Scientist: The target is an EsaC protein analog (Listeria type 3) from Bacillota: MSKLLPIGSVVQLKNGQVKIMIINRYPLYDNKGEIGYLDYSGCVYPFGMTDNQACFFNNEDIEKVWFEGYIDESEEEMQVTIEDELSQIPYPKYSLADL

The starting nanobody, numbered sequentially like the target, is: QVQLVESGGGLVQAGDSLRLSCAASGRTGSYYMMGWFRQALGKEREFVAVIIWNVGIPYYTDSVKGRFTISRDNAKNTVYLQMNSLKPEDTAVYYCARIFFFNVSRPLLPKAGLYWGQGTQVTVSS

Computed backbone of the complex, before any changes:
Amino acid sequence: MSKLLPIGSVVQLKNGQVKIMIINRYPLYDNKGEIGYLDYSGCVYPFGMTDNQACFFNNEDIEKVWFEGYIDESEEEMQVTIEDELSQIPYPKYSLADL
Amino acid sequence: QVQLVESGGGLVQAGDSLRLSCAASGRTGSYYMMGWFRQALGKEREFVAVIIWNVGIPYYTDSVKGRFTISRDNAKNTVYLQMNSLKPEDTAVYYCARIFFFNVSRPLLPKAGLYWGQGTQVTVSS
Repeated sequence: MSKLLPIGSVVQLKNGQVKIMIINRYPLYDNKGEIGYLDYSGCVYPFGMTDNQACFFNNEDIEKVWFEGYIDESEEEMQVTIEDELSQIPYPKYSLADL
Repeated sequence: QVQLVESGGGLVQAGDSLRLSCAASGRTGSYYMMGWFRQALGKEREFVAVIIWNVGIPYYTDSVKGRFTISRDNAKNTVYLQMNSLKPEDTAVYYCARIFFFNVSRPLLPKAGLYWGQGTQVTVSS
């Protein structure tokens, strides 16, 4: 199962109390010069993005989906593009534990 | 798979203009960014311009703003870089890229491309 949640989804992470709104899929993370990626980045709901601080996480880190974001043809096309191009990504995927 | 082929580079005098083209083939879709990056001898690759394909909204690095224009032709799957008032500092290999990683900081933009062309040399002599 490789389908990502749409942007605008509101989730809660395992062992967390904070709601996070997903803003990006497959963000890059610079770990002291070693570039990797994760499934999502988001901001604290309902406050929004502050000081360009983002929360990074993967599908397996999600405890609960409070709200699934808007899905239209553009989102469906983007999901196909993402899945088609996954094998071409030249960076390692990070887990939350790696950060 | 997407393949990108740049063209339009060359040797020109300071103050001249050049127009670069980047033709994309393969499965491209509608919801992505295309961009131009450049690498001068002995320097790291840097962001020049990107365009959001489906709406045509461009973004430029400060040193080219007002001189360079990025545009696209949806029917030809081609992105262009019109370079006016060229300076010796613009001398570089220019690369076209299709951006996969969105919402990255400026230092990470040169690493956000998934497909890259082979590059086209632009040389601006004084």

Colleague: All the structures and binding changes here are computed, not measured.

Scientist: The first trial is I99L/L114I, in the binder's CDR3. I99 has no steady target contact, while L114 lies against the target's E85, Q88 and I89. What happens?

Colleague: Predicted affinity is about the same, so the starting sequence remains the working design. I114 keeps only E85, while binder Y31 picks up target M78, which may compensate.

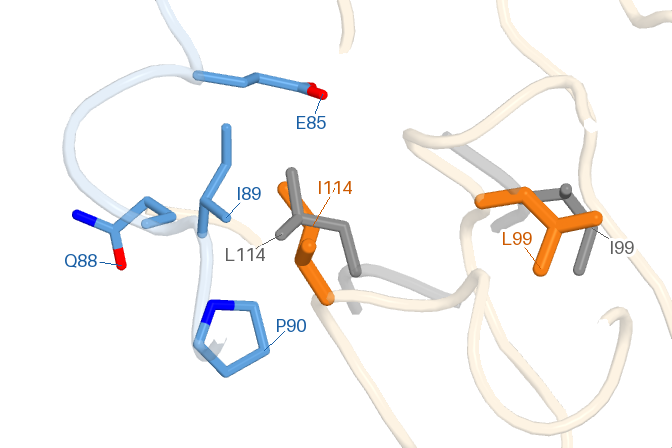
I99L/L114I near target E85, Q88, I89 and P90, with old side chains gray, new ones orange and target residues blue. The close-ups each come from a single predicted structure, whose polar contacts are dashed; only those that persist from model to model count as bonds in the text.

Scientist: What about G29N/F100V? G29, in CDR1, grazes target E77, and F100, in CDR3, packs against target Y26, I82, E85 and I89.

Colleague: The modelled interface deteriorates, with no reliable pose. Valine may be too small to cover that largely hydrophobic patch, but the asparagine could also be responsible.

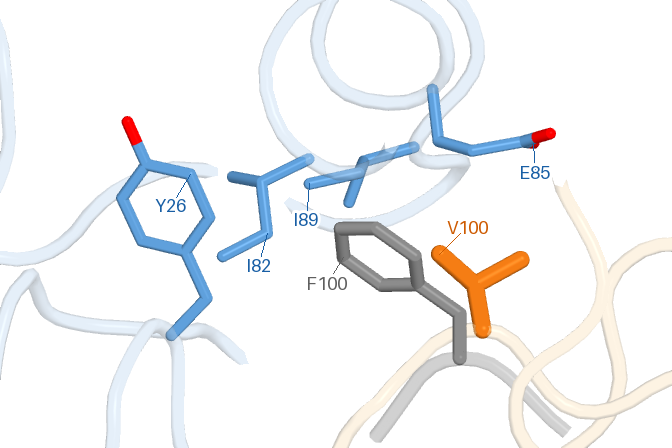
F100V with target Y26, I82, E85 and I89.

Scientist: And L108D? That CDR3 leucine rests on target D30.

Colleague: It is expected to be a weaker binder, and its placement is uncertain. A carboxylate beside D30 would probably be repelled.

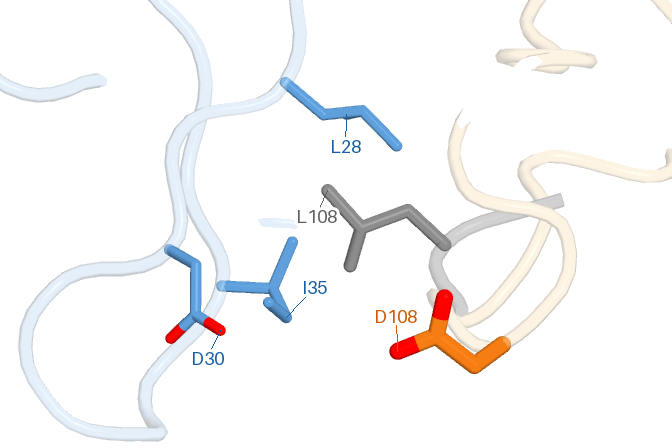
L108D with target L28, D30 and I35.

Scientist: Next door is P107E, replacing a proline with no lasting target contact.

Colleague: Predicted affinity is higher, and this becomes the working design. The glutamate makes no steady contact either, so contacts don't explain the gain. Removing proline may let the loop settle differently.

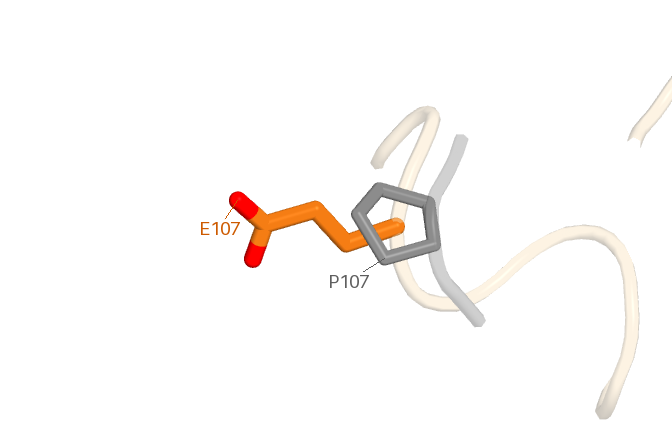
P107E, with no target residue close enough to draw.

Scientist: Then comes F102Y/V104L in CDR3. F102 packs against target M78, and V104 has no steady contact in the working design.

Colleague: The modelled interface improves greatly, and both are carried forward. Y102 only brushes target N24 and M78, and L104 has no regular partner. Elsewhere, binder Y31 gains a backbone hydrogen bond to target E77, and binder L114 and Y115 reach target I89 and Q88, respectively. Binder Q1 loses its bond to Q88, and binder F100 and F101 leave target Y26. The nanobody seems to sit differently, though this trial can't separate the mutations.

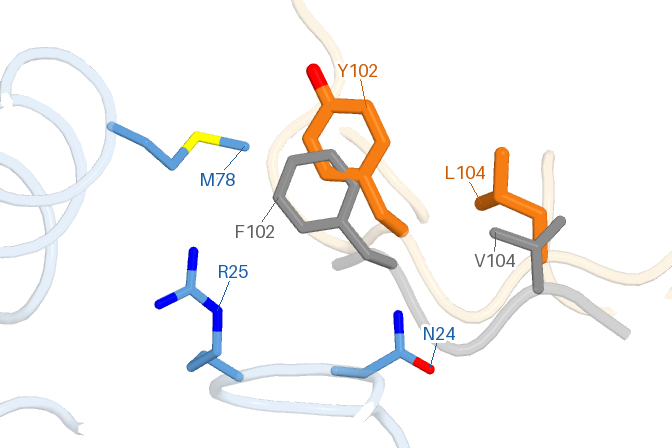
F102Y/V104L with target N24, R25 and M78.

Scientist: Suppose Y102F takes the hydroxyl off that ring, which lightly touches target N24 and M78?

Colleague: That is inferior by the score, so tyrosine stays. Phenylalanine makes the same glancing contacts, and binder F100 returns to target Y26. The hydroxyl appears to contribute, though no hydrogen bond to the target explains it.

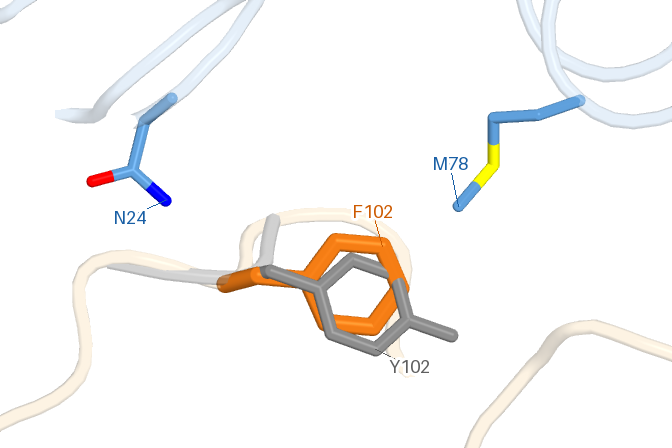
Y102F with target N24 and M78.

Scientist: How does K111I fare? This CDR3 lysine lies on target I35 and makes a backbone hydrogen bond with target Y91.

Colleague: Predicted affinity is much lower, and no convincing pose emerges. A branched side chain may disturb the backbone geometry, and losing a positive charge may hurt against this acidic target.

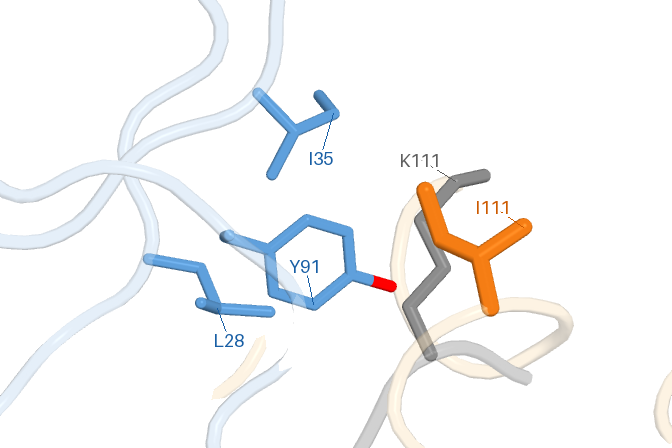
K111I with target L28, I35 and Y91.

Scientist: Now I99L comes alone, at a position still without steady target contact.

Colleague: This is expected to be a stronger binder, and it joins the working design. L99 gains no partner itself, but binder Y115 now hydrogen bonds to target E85 and Q88, while binder L114 lets go of target I89. The effect is presumably indirect, through loop shape. Earlier, L114I or the different background may have masked it.

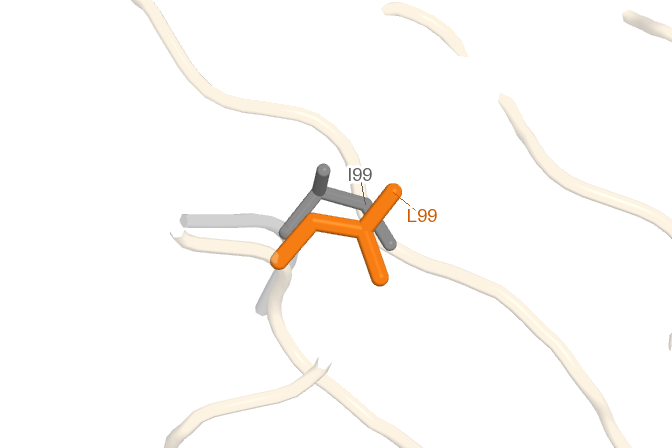
I99L, with no target residue near enough to show.

Scientist: What does Y115D do? That CDR3 tyrosine both packs against and hydrogen bonds to target E85 and Q88.

Colleague: The modelled interface deteriorates sharply. Aspartate barely reaches Q88, and binder S30 and Y31 lose their backbone bonds to target E77. New contacts, including a bond from binder R98 to Q88, don't compensate. A short acid probably can't replace the ring and is unwelcome near E85.

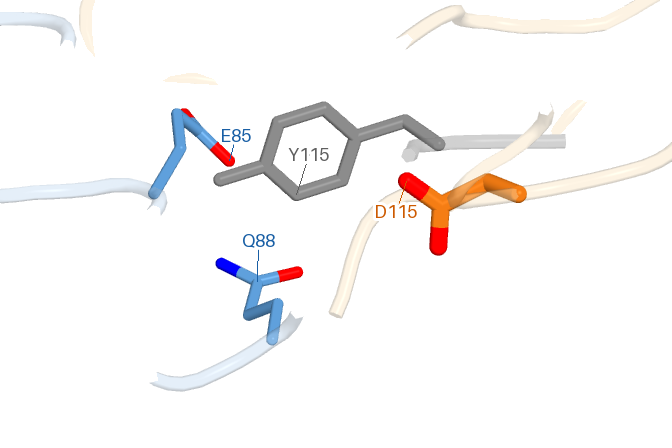
Y115D with target E85 and Q88.

Scientist: Consider N103T/K111V. In CDR3, N103 sits against target N24 and P27 and hydrogen bonds to the backbone of target L28. K111 touches target I35 and Y91.

Colleague: The pair is far inferior by the score and has no dependable pose. Valine branches near the backbone, like the isoleucine tried at 111, and threonine may miss the L28 bond. Either could account for it.

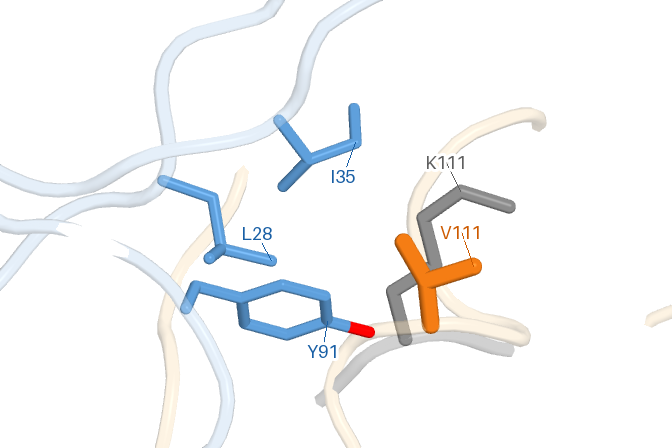
K111V with target L28, I35 and Y91.

Scientist: In CDR1 there is S30T, where serine makes a backbone hydrogen bond with target E77.

Colleague: Predicted affinity is essentially unchanged, and serine is kept. Threonine makes the same bond, as one might expect of a backbone interaction.

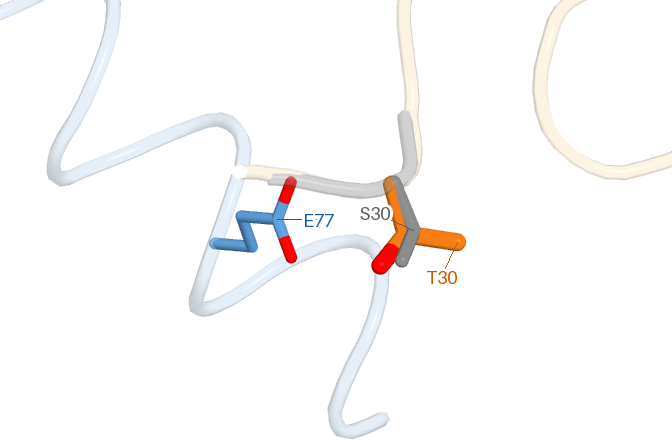
S30T with target E77.

Scientist: And F101H/L114D in CDR3? F101 nestles against target L28, I89 and Y91, and L114 against target E85 and Q88.

Colleague: It is expected to be a much weaker binder, and the prediction can't place it confidently. Histidine brings polarity to a hydrophobic patch, and aspartate brings negative charge beside E85. Both are plausible causes.

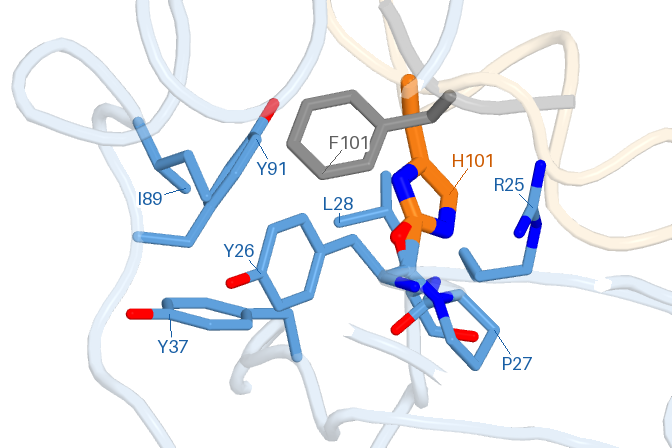
F101H with target residues including L28, Y37, I89 and Y91.

Scientist: What about N103I, changing the asparagine that contacts target N24, P27 and the L28 backbone?

Colleague: Predicted affinity is far lower. Isoleucine packs against L28, but its side chain can't hydrogen bond. Binder F100 and F101 gain aromatic contacts, yet the bonds from binder Y31 to target E77 and binder Y115 to target E85 disappear. The asparagine's amide likely positions the loop.

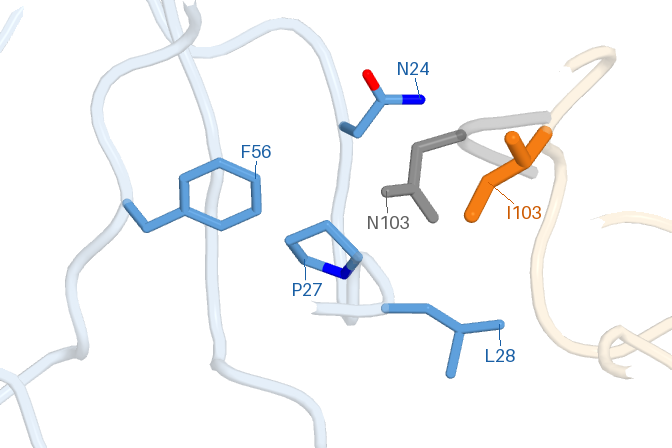
N103I with target N24, P27, L28 and F56.

Scientist: G29A adds a methyl to the CDR1 glycine that skims target E77. How does that go?

Colleague: It is inferior by the score. Alanine meets target T81 and binder S30 gains a hydrogen bond to E77, but binder Y31 loses its backbone bond there. Glycine may allow a loop shape that larger residues hinder.

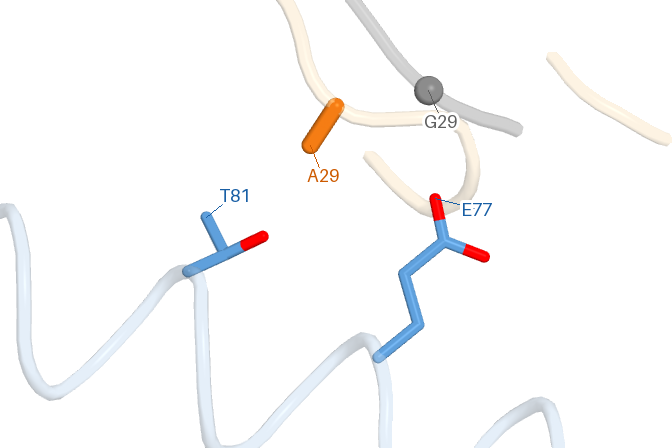
G29A with target E77 and T81.

Scientist: Take Y31L/F101L. Y31, in CDR1, lies on target S74 and E77, with a backbone bond to E77. F101 covers target L28, I89 and Y91.

Colleague: The modelled interface deteriorates markedly. L31 has no steady contact, and L101 touches target Y26 instead of its former partners. Binder F100 slips from target I82 and E85 toward P90, and binder S30 loses E77. Leucine seems a poor substitute for one or both rings.

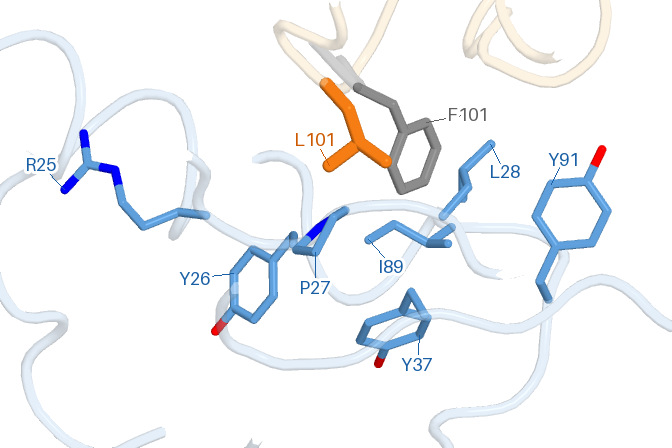
F101L with target residues including Y26, L28, I89 and Y91.

Scientist: Y102F comes up again, now with L99 present. The tyrosine still just grazes target N24 and M78.

Colleague: Here it is expected to be a far weaker binder. Phenylalanine brushes only N24, and although binder F101 gains target Y26, binder Y31 loses its E77 bond and binder N103 leaves N24. Both backgrounds thus favor the hydroxyl, perhaps because it steadies the loop.

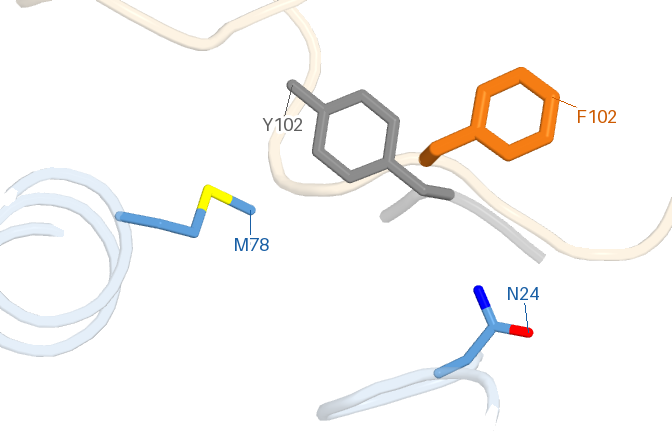
Y102F in the L99 background, with target N24 and M78.

Scientist: And N103T/A112N? N103 holds target N24, P27 and the L28 backbone, while A112, also in CDR3, only just touches L28.

Colleague: Predicted affinity is much lower, with no trustworthy pose. That fits a need for asparagine at 103, though threonine is never tried alone and N112 might crowd L28.

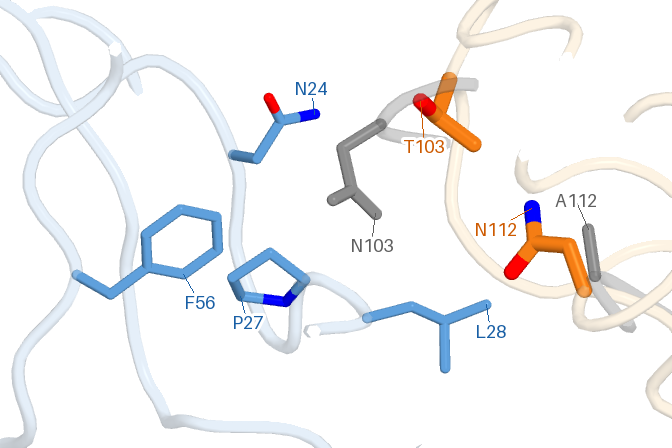
N103T/A112N laid onto the earlier design's pose, with target N24, P27, L28 and F56.

Scientist: What happens with L114F, at the leucine resting on target E85 and Q88?

Colleague: It is greatly inferior by the score. The ring keeps both and adds target I89 and P90, but binder S30 and Y31 lose their bonds to target E77, and binder N103 its bond to target L28. The extra bulk probably levers the nanobody away from those anchors.

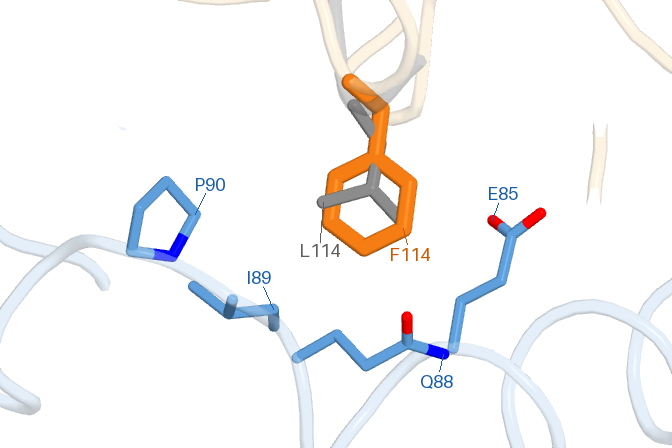
L114F with target E85, Q88, I89 and P90.

Scientist: How about G29A/Y115L? G29 skims target E77, and Y115 packs and hydrogen bonds with target E85 and Q88.

Colleague: The modelled interface deteriorates severely, leaving no confident placement. G29A alone costs less, so leucine likely adds to the damage, having no hydroxyl to offer.

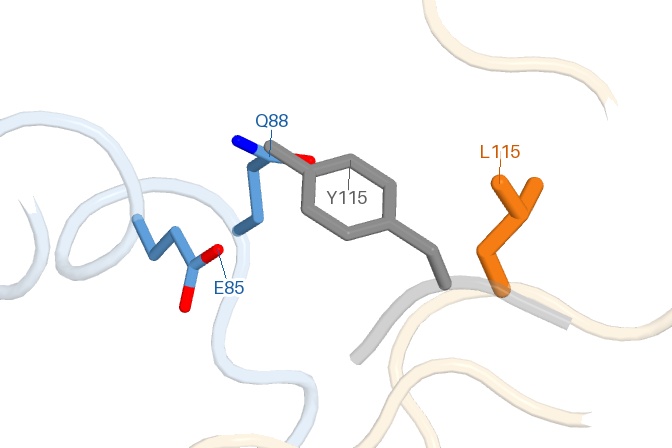
Y115L with target E85 and Q88.

Scientist: Which design is best overall?

Colleague: The one carrying I99L/F102Y/V104L/P107E. Its modelled interface is confident, and its predicted affinity is much higher than at the start: QVQLVESGGGLVQAGDSLRLSCAASGRTGSYYMMGWFRQALGKEREFVAVIIWNVGIPYYTDSVKGRFTISRDNAKNTVYLQMNSLKPEDTAVYYCARLFFYNLSRELLPKAGLYWGQGTQVTVSS

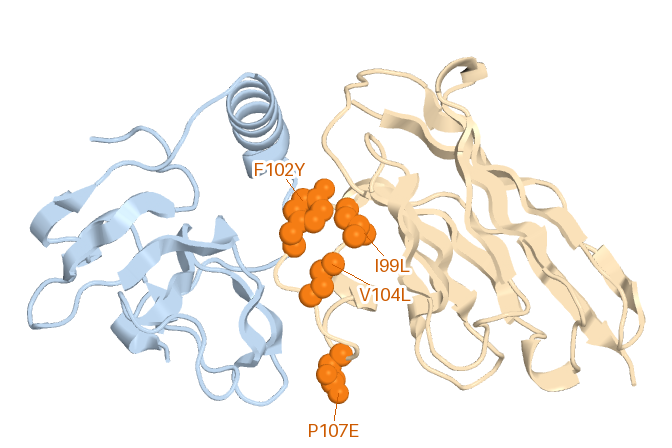
The final complex, target pale blue and binder pale orange, with side chains that differ from the start as orange spheres.

Scientist: So what does this target want from a binder?

Colleague: The predictions favor hydrophobic packing held in place by hydrogen bonds. Binder F100 covers target I82, E85 and I89, and F101 covers L28, I89 and Y91. Binder N103 bonds to the target's L28 backbone, Y115 bonds to E85 and Q88, and K111 engages I35 and Y91. In CDR1, Y31 and a serine or threonine at 30 hold target E77, with glycine preferred at 29. The evidence for the rings at 31, 100 and 101 comes from contacts and paired mutations only.

Leucine suits binder positions 108 and 114, and tyrosine suits 102. The retained mutations make little direct contact, so positions that may shape CDR3 deserve attention too. The predictions argue against acids at 108 or 115, near target D30 and E85, against branched hydrophobic residues at 103 or 111, and against added bulk at 29 or 114 that gains packing at the cost of hydrogen bonds.